Student: The target is an acyl-CoA thioesterase from Pseudomonadota: MKFDWPVQVYWEDTDAGGVVYHSQYLNFMERARTEFLRSLGLMQTALRDDLGVLFVVRNIQIRFKKPANFDDALNVNTQLLKVGRSLLEFEQNIYRGDEHLIAAKVDVVCIGADSFKPVSIPSQMMSLLTL

The starting binder is an antibody Fv, with heavy (HC) and light (LC) chains each numbered sequentially: VH: EVQLVESGGDLVKPGGSLKLSCAASRFLSNNLYASWVRQTPDKRLEWVATIYNNGINKYYPDSVKGRFTISRDNAKNTLYLQMSSLRSEDTAMYYCARPRNFALAYWGQGTSVTVSS VL: DVVMTQTPLSLPVSLGDQASISCRSSQSVQNEDGVNLLHWYLQKPGQSPKVLMYKATNRFSGVSDRFSGSGSGTDFTLKISRVEAEDLGVYFCSQTLGNDITFGAGTKLELK

Here is the predicted structure of the unmutated complex.
Amino acid sequence: MKFDWPVQVYWEDTDAGGVVYHSQYLNFMERARTEFLRSLGLMQTALRDDLGVLFVVRNIQIRFKKPANFDDALNVNTQLLKVGRSLLEFEQNIYRGDEHLIAAKVDVVCIGADSFKPVSIPSQMMSLLTL
Amino acid sequence: EVQLVESGGDLVKPGGSLKLSCAASRFLSNNLYASWVRQTPDKRLEWVATIYNNGINKYYPDSVKGRFTISRDNAKNTLYLQMSSLRSEDTAMYYCARPRNFALAYWGQGTSVTVSS
Amino acid sequence: DVVMTQTPLSLPVSLGDQASISCRSSQSVQNEDGVNLLHWYLQKPGQSPKVLMYKATNRFSGVSDRFSGSGSGTDFTLKISRVEAEDLGVYFCSQTLGNDITFGAGTKLELK
């Protein structure tokens, strides 16, 4: 399942020369994952309140191919590759037009909102995570 | 405060149709799903429908599958239950409910449906 | 379908008594993490059901500490340490392990 999310680069995202900070790509990818899950009906506040669970990032592997600059219009492509017992594996790529800037794999784990320990993805959530 | 108000209950003949509404005081989309539960005259509770906040994933027990359709309008904060091919055993008080901590934590006051020849 | 069986169906008590209500499921209602997806409701006369307990042992906000839940898997108990008049009504157990929700037939707590 593929999902595209537009991101406009603002000055706050960049250094003095208008080049996007490396860490800022993590924020762009997080926004895209949040909106991907929202499009499936999986809002974090609903998960916490209704099912007592949250998603948190466990691992990010990221390759910086080319920099983004101030005022660039970016597309963050998000694909859910695997749904494990407690784990969601995402592939995320950031483009400027056809130009591939960032390649990443992101592992997200379902945790108990109170325990902060990994838990199985509830069947109610699995109902919304069809590949 | 979460407040749920059901409406649209009526007396109908067997084979008839009826559409129930549930008005929510807070955004319906703040919950992962919402449900209809009915209470028959013998006071037993029976779940009859669930819809997820994506408006697509819907679930029903076999007793109503194919006859009842749950739907929602998030802009109006309203949940619906379209009932068709009604039978005498569908006579009940119909409640809408919303979850918290896996349980159906918020219930309306109900709307009464009577199916009688 | 997960069938929920409550016993007793009627429980006559005197005020101040301890009361105990049983709920048995035809299949385990425990998820893969050992969490029991079993809940308790009280319906007072003329009212809609109100949630008392979630995940077998947890009280909802505003529920008296006179209520306690126990059990695991298929066998669950709700206890009331000292019955008060406002506790009278019908108690239901319910499971939410999957998308299908099922309820017990209810236990009526009533004065002798």
């Amino acid at each position: 399942m593929k999902f595209d999310w537009p991101v406009q680069v603002y000055w706050e995202d960049t250094d003095a020369g208008g080049v996007v900070y490396h860490s800022q790509y993590l924020n762009f990818m997080e926004r895209a994952r949040t909106e991907f899950l929202r499009s499936l009906g999986l809002m974090q506040t609903a998960l916490r309140d209704d099912l007592g669970v949250l998603f948190v990032v466990r691992n990010i592997q990221i390759r910086f191919k080319k920099p983004a600059n101030f005022d660039d219009a970016l597309n963050v492509n998000t694909q859910l590759l695997k749904v494990g017992r407690s784990l969601l594996e995402f592939e995320q790529n950031i483009y400027r037009g056809d130009e591939h800037l960032i390649a990443a794999k992101v592992d997200v784990v379902c945790i108990g909102a109170d325990s902060f320990k990994p838990v199985s993805i509830p069947s109610q959530m699995m109902s919304l995570l069809t590949l | 405060e979460v407040q749920l108000v059901e409406s649209g209950g009526d007396l109908v003949k067997p084979g008839g149709s009826l559409k129930l509404s549930c008005a929510a005081s807070r955004f319906l989309s703040n919950n992962l799903y919402a449900s209809w539960v009915r209470q028959t005259p013998d006071k037993r509770l029976e779940w009859v429908a669930t819809i997820y906040n994506n408006g697509i994933n819907k679930y029903y027990p076999d007793s109503v599958k194919g006859r009842f359709t749950i739907s929602r309008d998030n802009a109006k904060n309203t949940l619906y239950l379209q009932m068709s091919s009604l039978r005498s055993e569908d006579t009940a008080m119909y409640y809408c409910a919303r979850p918290r901590n896996f349980a159906l934590a918020y219930w309306g006051q109900g709307t009464s449906v009577t199916v009688s020849s | 379908d997960v069938v929920m069986t409550q016993t007793p169906l009627s429980l006559p008590v005197s005020l101040g008594d301890q009361a105990s209500i049983s709920c048995r499921s035809s299949q385990s209602v425990q998820n893969e993490d050992g969490v029991n997806l079993l809940h308790w409701y009280l319906q007072k006369p003329g009212q809609s059901p109100k949630v008392l307990m979630y995940k077998a042992t947890n009280r909802f906000s505003g529920v008296s500490d006179r209520f306690s839940g126990s059990g695991s898997g298929t066998d669950f108990t709700l206890k009331i340490s000292r019955v008060e008049a406002e506790d009278l009504g019908v108690y239901f157990c319910s499971q939410t392990l999957g998308n299908d929700i099922t309820f017990g037939a209810g236990t009526k707590l009533e004065l002798k």

Where is the site?

Tutor: It spans two stretches of helix and loop on the target, Leu40 to Leu51 and Val119 to Leu128. The HC loops surround target Asp50 and neighbouring leucines, while the LC reaches target Arg85, Ser120 and Gln124. All structures and outcomes here are computed predictions, untested by experiment. Each mutant is compared with the baseline, the best design so far.

Student: What happens with HC Leu32Thr and HC Phe102Tyr?

Tutor: The mutant comes out far behind in the prediction, with no reliable placement. HC Leu32 lies against target Leu47, Asp50, Leu51 and Leu128, and HC Phe102 against Leu51, Pro122 and Gln124. Small, polar threonine may serve that greasy patch poorly, though either swap could be responsible.

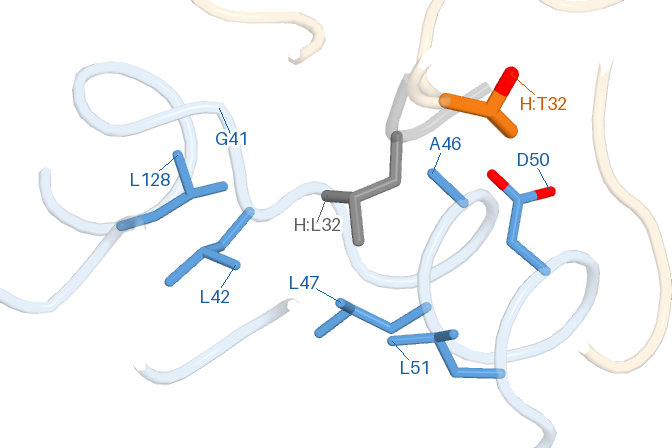
HC Leu32Thr on the baseline pose near target Leu47, Asp50, Leu51 and Leu128, with the old side chain gray, the new orange and the target blue. In every panel, a dashed line is a polar contact in that particular model; the description keeps to bonds found in a majority of the models.

Student: And LC Asp33Leu with LC Asn99Tyr?

Tutor: The modelled interaction gets much weaker, and the pose is uncertain. In the baseline, LC Asp33 forms a salt bridge with target Arg85 and hydrogen bonds with Ser120, which leucine's side chain cannot do. LC Asn99's bond to target Ser127 is also at stake.

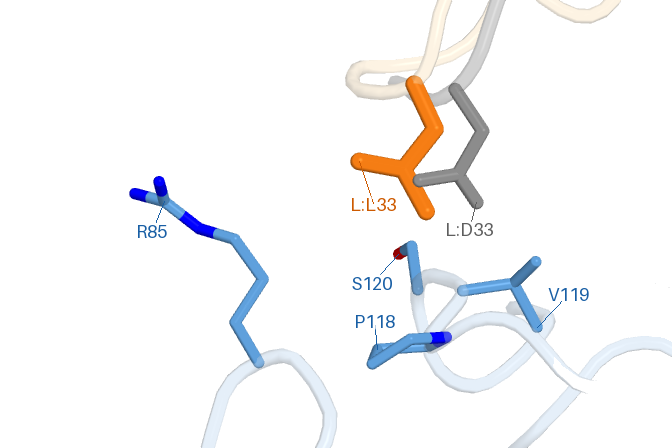
LC Asp33Leu beside target Arg85, Val119 and Ser120.

Student: What about HC Tyr52His and LC Asp33Ser?

Tutor: This pair falls far behind in the prediction, without a trustworthy pose. HC Tyr52, in CDR-H2, covers target Gln124 and Leu128, and histidine offers a smaller, more polar ring. Serine at LC 33 is polar but may be too short to reach target Ser120.

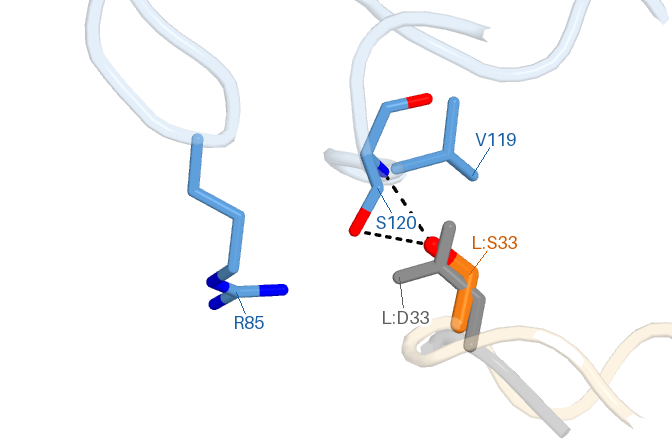
LC Asp33Ser beside target Arg85, Val119 and Ser120.

Student: How do HC Asn31Ser and LC Glu32Leu fare?

Tutor: The modelled interaction is about unchanged. HC Ser31 only grazes target Asp50, where asparagine made a hydrogen bond. LC Leu32 rests against target Ser120, giving up glutamate's bond to it and the salt bridge with Arg85. Those polar links seem dispensable, and the baseline stays.

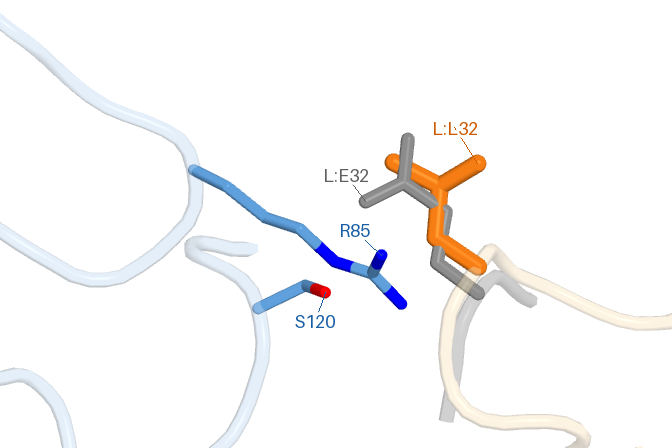
LC Glu32Leu near target Arg85 and Ser120.

Student: Suppose we take HC Asn31Trp with HC Phe102Tyr?

Tutor: That comes out behind in the prediction. Tryptophan barely reaches target Asp50, losing asparagine's hydrogen bond, while tyrosine keeps phenylalanine's backbone bond to Asp50 but leaves Gln124. HC Arg98 gains a salt bridge with Asp50, yet HC Leu32 loses target Leu128 and HC Asn53 its bond to Gly41. The bulky tryptophan may be shifting the loops.

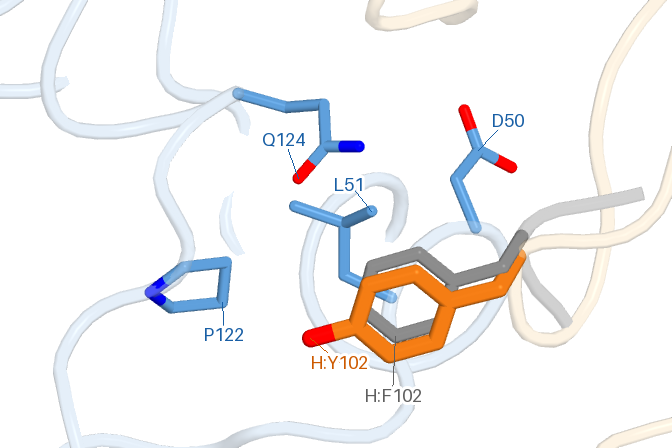
HC Phe102Tyr among target Asp50, Leu51, Pro122 and Gln124.

Student: What do HC Tyr33Val and HC Tyr52His do?

Tutor: They leave the modelled interaction much weaker, with no dependable pose. HC Tyr33 only brushes target Asp50 and Gln124, so it has little direct contact to lose. Suspicion falls again on replacing HC Tyr52, although Tyr33 could be supporting the loops.

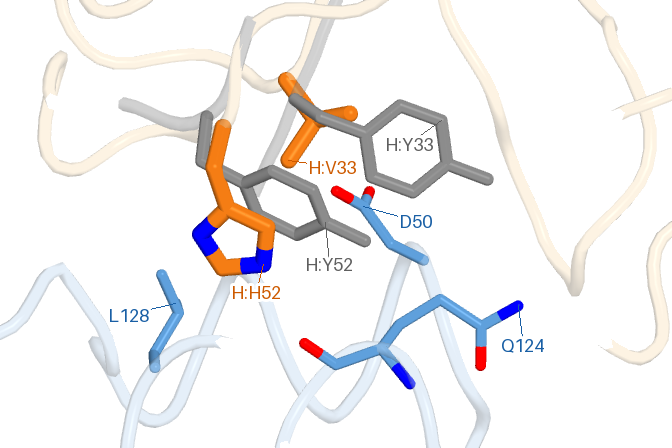
HC Tyr52His and Tyr33Val on the baseline pose near target Asp50, Gln124 and Leu128.

Student: And HC Phe102Asn plus LC Asp33Ile?

Tutor: The prediction puts this mutant far behind and cannot settle its position. Asparagine removes the CDR-H3 ring lying on target Leu51 and Pro122, while isoleucine puts hydrocarbon beside Arg85 and Ser120. Both plausibly mismatch their surroundings.

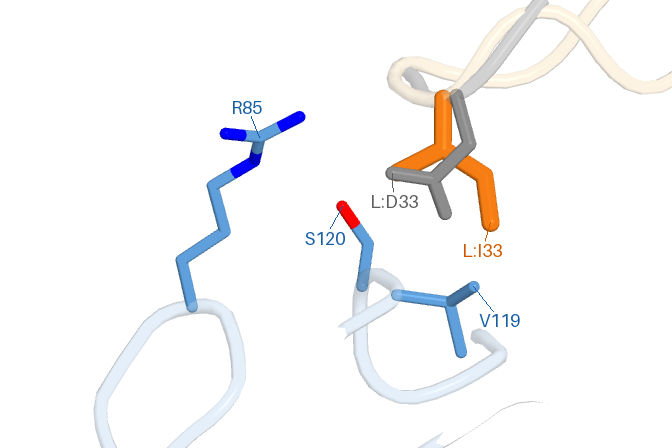
LC Asp33Ile on the baseline pose beside target Arg85, Val119 and Ser120.

Student: What about HC Asn31Phe with HC Pro99Ala?

Tutor: The modelled interaction weakens greatly, and no clear pose emerges. Both original residues touch target Asp50. Phenylalanine cannot supply asparagine's hydrogen bond, and losing proline may loosen CDR-H3, whose backbone bonds to target Asp49 and Asp50.

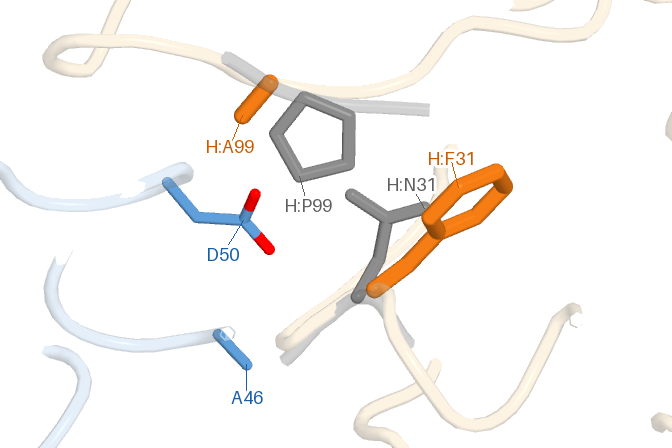
HC Asn31Phe and Pro99Ala near target Ala46 and Asp50.

Student: How about HC Asn30Leu and HC Asn31Trp?

Tutor: Together they come out far behind in the prediction. HC Leu30 settles against target Met43, which asparagine only skimmed, and HC Arg98 again pairs with Asp50. But tryptophan again drops the hydrogen bond to Asp50, and HC Leu32 leaves target Leu128. These contacts don't explain the size of the fall.

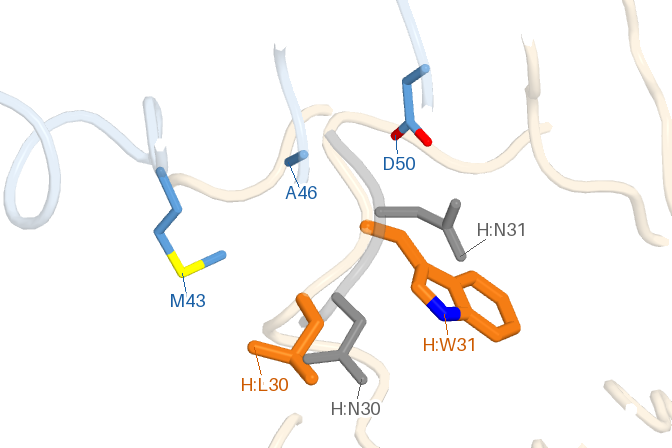
HC Asn31Trp and Asn30Leu near target Met43, Ala46 and Asp50.

Student: What comes of HC Asn57Thr and HC Tyr59Ser?

Tutor: They finish roughly level in the prediction, so the baseline stands. Threonine touches target Ser127 but lacks asparagine's bond to its backbone and contact with Leu128. Serine loses tyrosine's faint touch on Ser127. Neighbours may compensate, as HC Tyr33 picks up target Gln124 and HC Tyr52 adds Ser127.

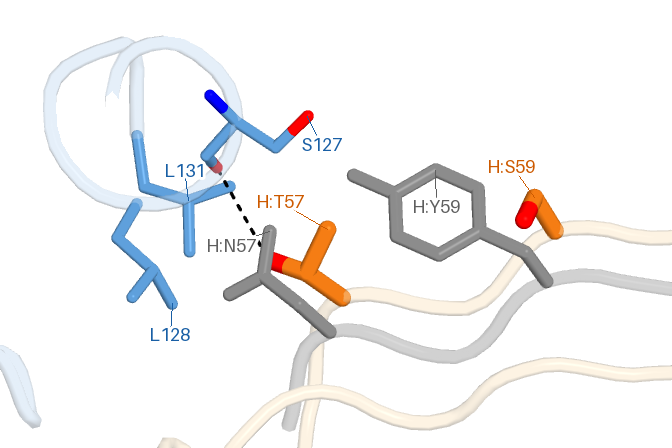
HC Asn57Thr and Tyr59Ser near target Ser127, Leu128 and Leu131.

Student: And HC Asn30Phe with LC Asp33Tyr?

Tutor: A much weaker modelled interaction results, with the pose in doubt. HC Asn30 hardly meets target Met43 and Ala46, whereas LC Asp33 sits closely against Val119 and Ser120. A large ring might crowd that target loop, though the phenylalanine may contribute too.

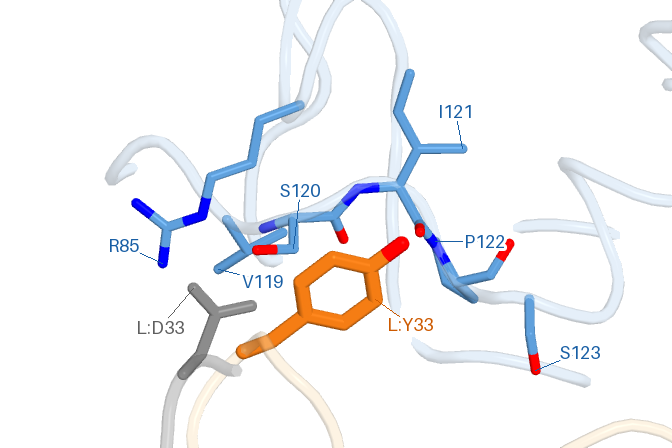
LC Asp33Tyr on the baseline pose near target Arg85 and Val119 to Ser123.

Student: What happens with HC Arg100Tyr and HC Phe102Trp?

Tutor: This mutant lands far behind in the prediction and has no convincing placement. HC Arg100 makes little contact, but its charge may complement target Asp49 and Asp50. Tryptophan could also be too broad for phenylalanine's place between target Leu51 and Pro122.

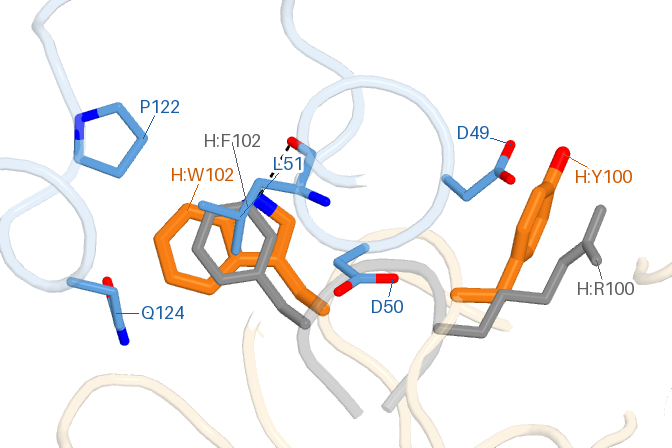
HC Phe102Trp and Arg100Tyr near target Asp49, Asp50, Leu51 and Pro122.

Student: What about HC Leu32Arg and HC Tyr52Gln?

Tutor: The modelled interaction becomes far weaker, and the pose is unresolved. Both original side chains cover target Leu128. Arginine brings charge to the leucine patch and glutamine removes a ring, probably spoiling the hydrophobic fit.

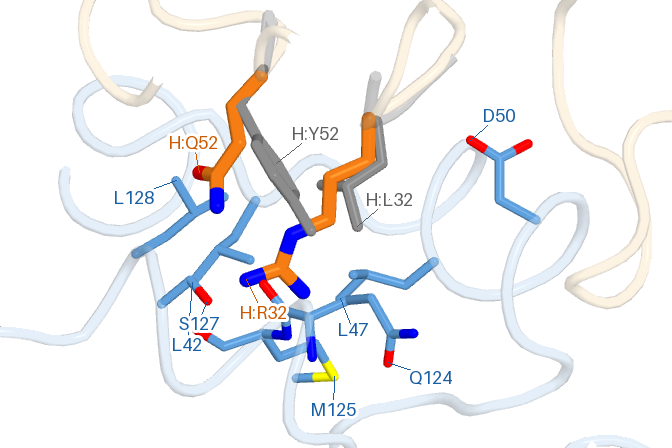
HC Leu32Arg and Tyr52Gln on the baseline pose near target Leu47, Asp50, Gln124 and Leu128.

Student: How do LC Asp33Asn and LC Gly98Ser fare?

Tutor: They come out ahead in the prediction and become the new baseline. Asparagine loses the salt bridge with target Arg85 and the bond to Ser120's side chain, but still lies against Val119 and Ser120 and bonds to Ser120's backbone. Aspartate's shape and polarity therefore seem more important than its charge. LC Ser98 only brushes target Ser123 and Gln124, without glycine's backbone bond to Gln124, and HC Leu32 loses Leu128. The contacts don't explain the gain, and neither swap can be credited alone.

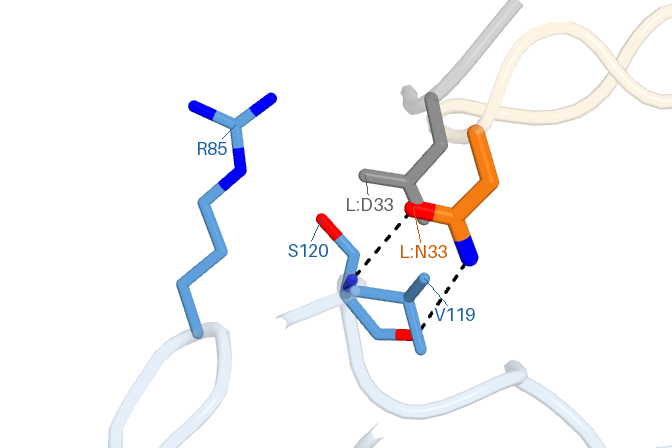
LC Asp33Asn beside target Arg85, Val119 and Ser120.

Student: On that baseline, what about HC Leu32Ile and HC Phe102Tyr?

Tutor: The modelled interaction gets stronger, so both swaps are carried forward. Isoleucine trades target Leu47 for Leu128 while keeping Leu51 and the backbone bond to Asp50. Tyrosine trades target Pro122 for Gln124 and adds a hydrogen bond to Leu51's backbone. Staying hydrophobic at HC 32 while adding a hydroxyl at HC 102 seems to suit this surface. The same tyrosine appeared in mutants that fell behind, so its partners probably matter.

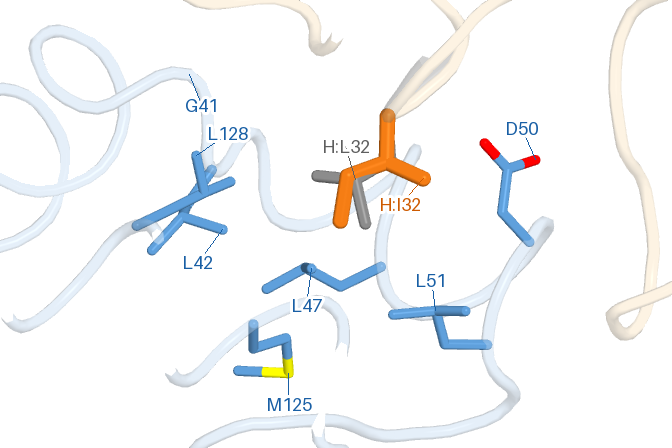
HC Leu32Ile among target Leu47, Asp50, Leu51 and Leu128.

Student: And HC Tyr52Asp with LC Thr96Ser?

Tutor: The pair drops far behind in the prediction, with no credible pose. Aspartate puts a short, charged group where a ring covered target Gln124 and Leu128. LC Thr96 bonds to Gln124 through its backbone, which serine could also do, making aspartate the likelier cause.

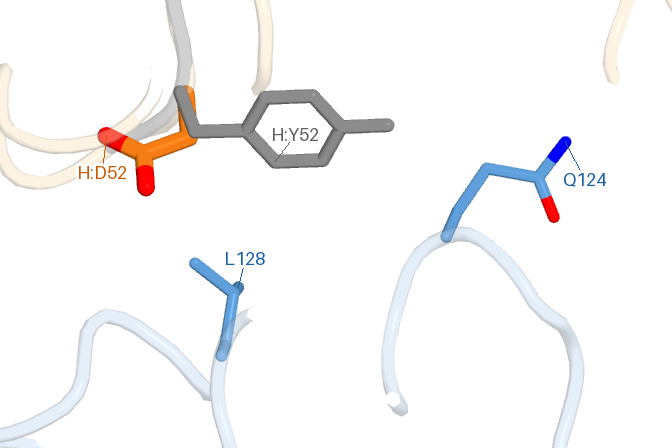
HC Tyr52Asp on the baseline pose near target Gln124 and Leu128.

Student: What do HC Tyr33Trp and HC Tyr52Leu give?

Tutor: They give a much weaker modelled interaction. Tryptophan reaches target Leu51 and Gln124, where HC Tyr33 had no steady contact, and leucine keeps Leu128 but loses Gln124. HC Ile32 shifts from target Leu128 toward Ala46 and Leu47, and LC Thr96 loses its bond to Gln124. The new packing seems to disturb the existing fit.

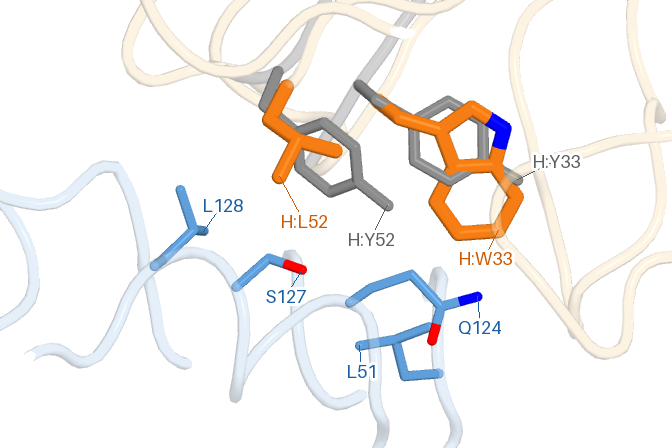
HC Tyr52Leu and Tyr33Trp near target Leu51, Gln124, Ser127 and Leu128.

Student: Which design is best overall?

Tutor: The one carrying HC Leu32Ile, HC Phe102Tyr, LC Asp33Asn and LC Gly98Ser. It comes out far ahead of the start in the prediction, with moderate confidence in its interface.

Its sequence is: VH: EVQLVESGGDLVKPGGSLKLSCAASRFLSNNIYASWVRQTPDKRLEWVATIYNNGINKYYPDSVKGRFTISRDNAKNTLYLQMSSLRSEDTAMYYCARPRNYALAYWGQGTSVTVSS VL: DVVMTQTPLSLPVSLGDQASISCRSSQSVQNENGVNLLHWYLQKPGQSPKVLMYKATNRFSGVSDRFSGSGSGTDFTLKISRVEAEDLGVYFCSQTLSNDITFGAGTKLELK

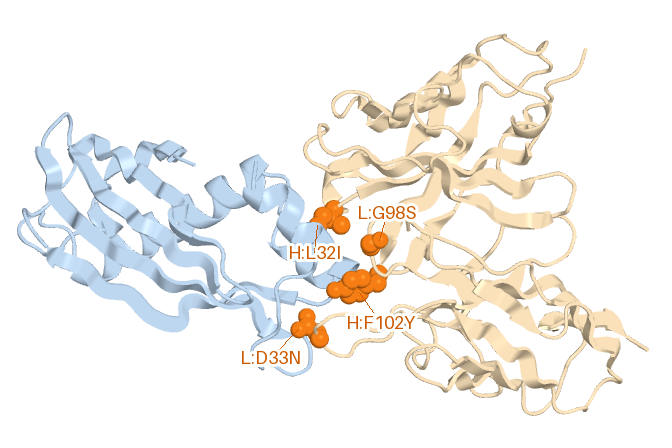
The final complex, with the target pale blue, the binder pale orange and the changed side chains as orange spheres.

Student: So what does this target want from a binder?

Tutor: The predictions favor surrounding target Asp50 with HC Asn31, HC Pro99 and backbone hydrogen bonds from HC 32, 101 and 102. They favor a branched hydrophobic side chain at HC 32 against target Leu51 and Leu128, tyrosine at HC 52 over Gln124 and Leu128, and tyrosine or phenylalanine at HC 102 on Leu51. At LC 33, asparagine or aspartate suits target Val119 and Ser120, and the salt bridges to Arg85 appear optional.

Since swaps came in pairs, the warnings are inferences. The predictions disfavor replacing HC Tyr52, polar or charged side chains at HC 32, large rings at HC 31, asparagine or tryptophan at HC 102, and hydrophobic residues or serine at LC 33.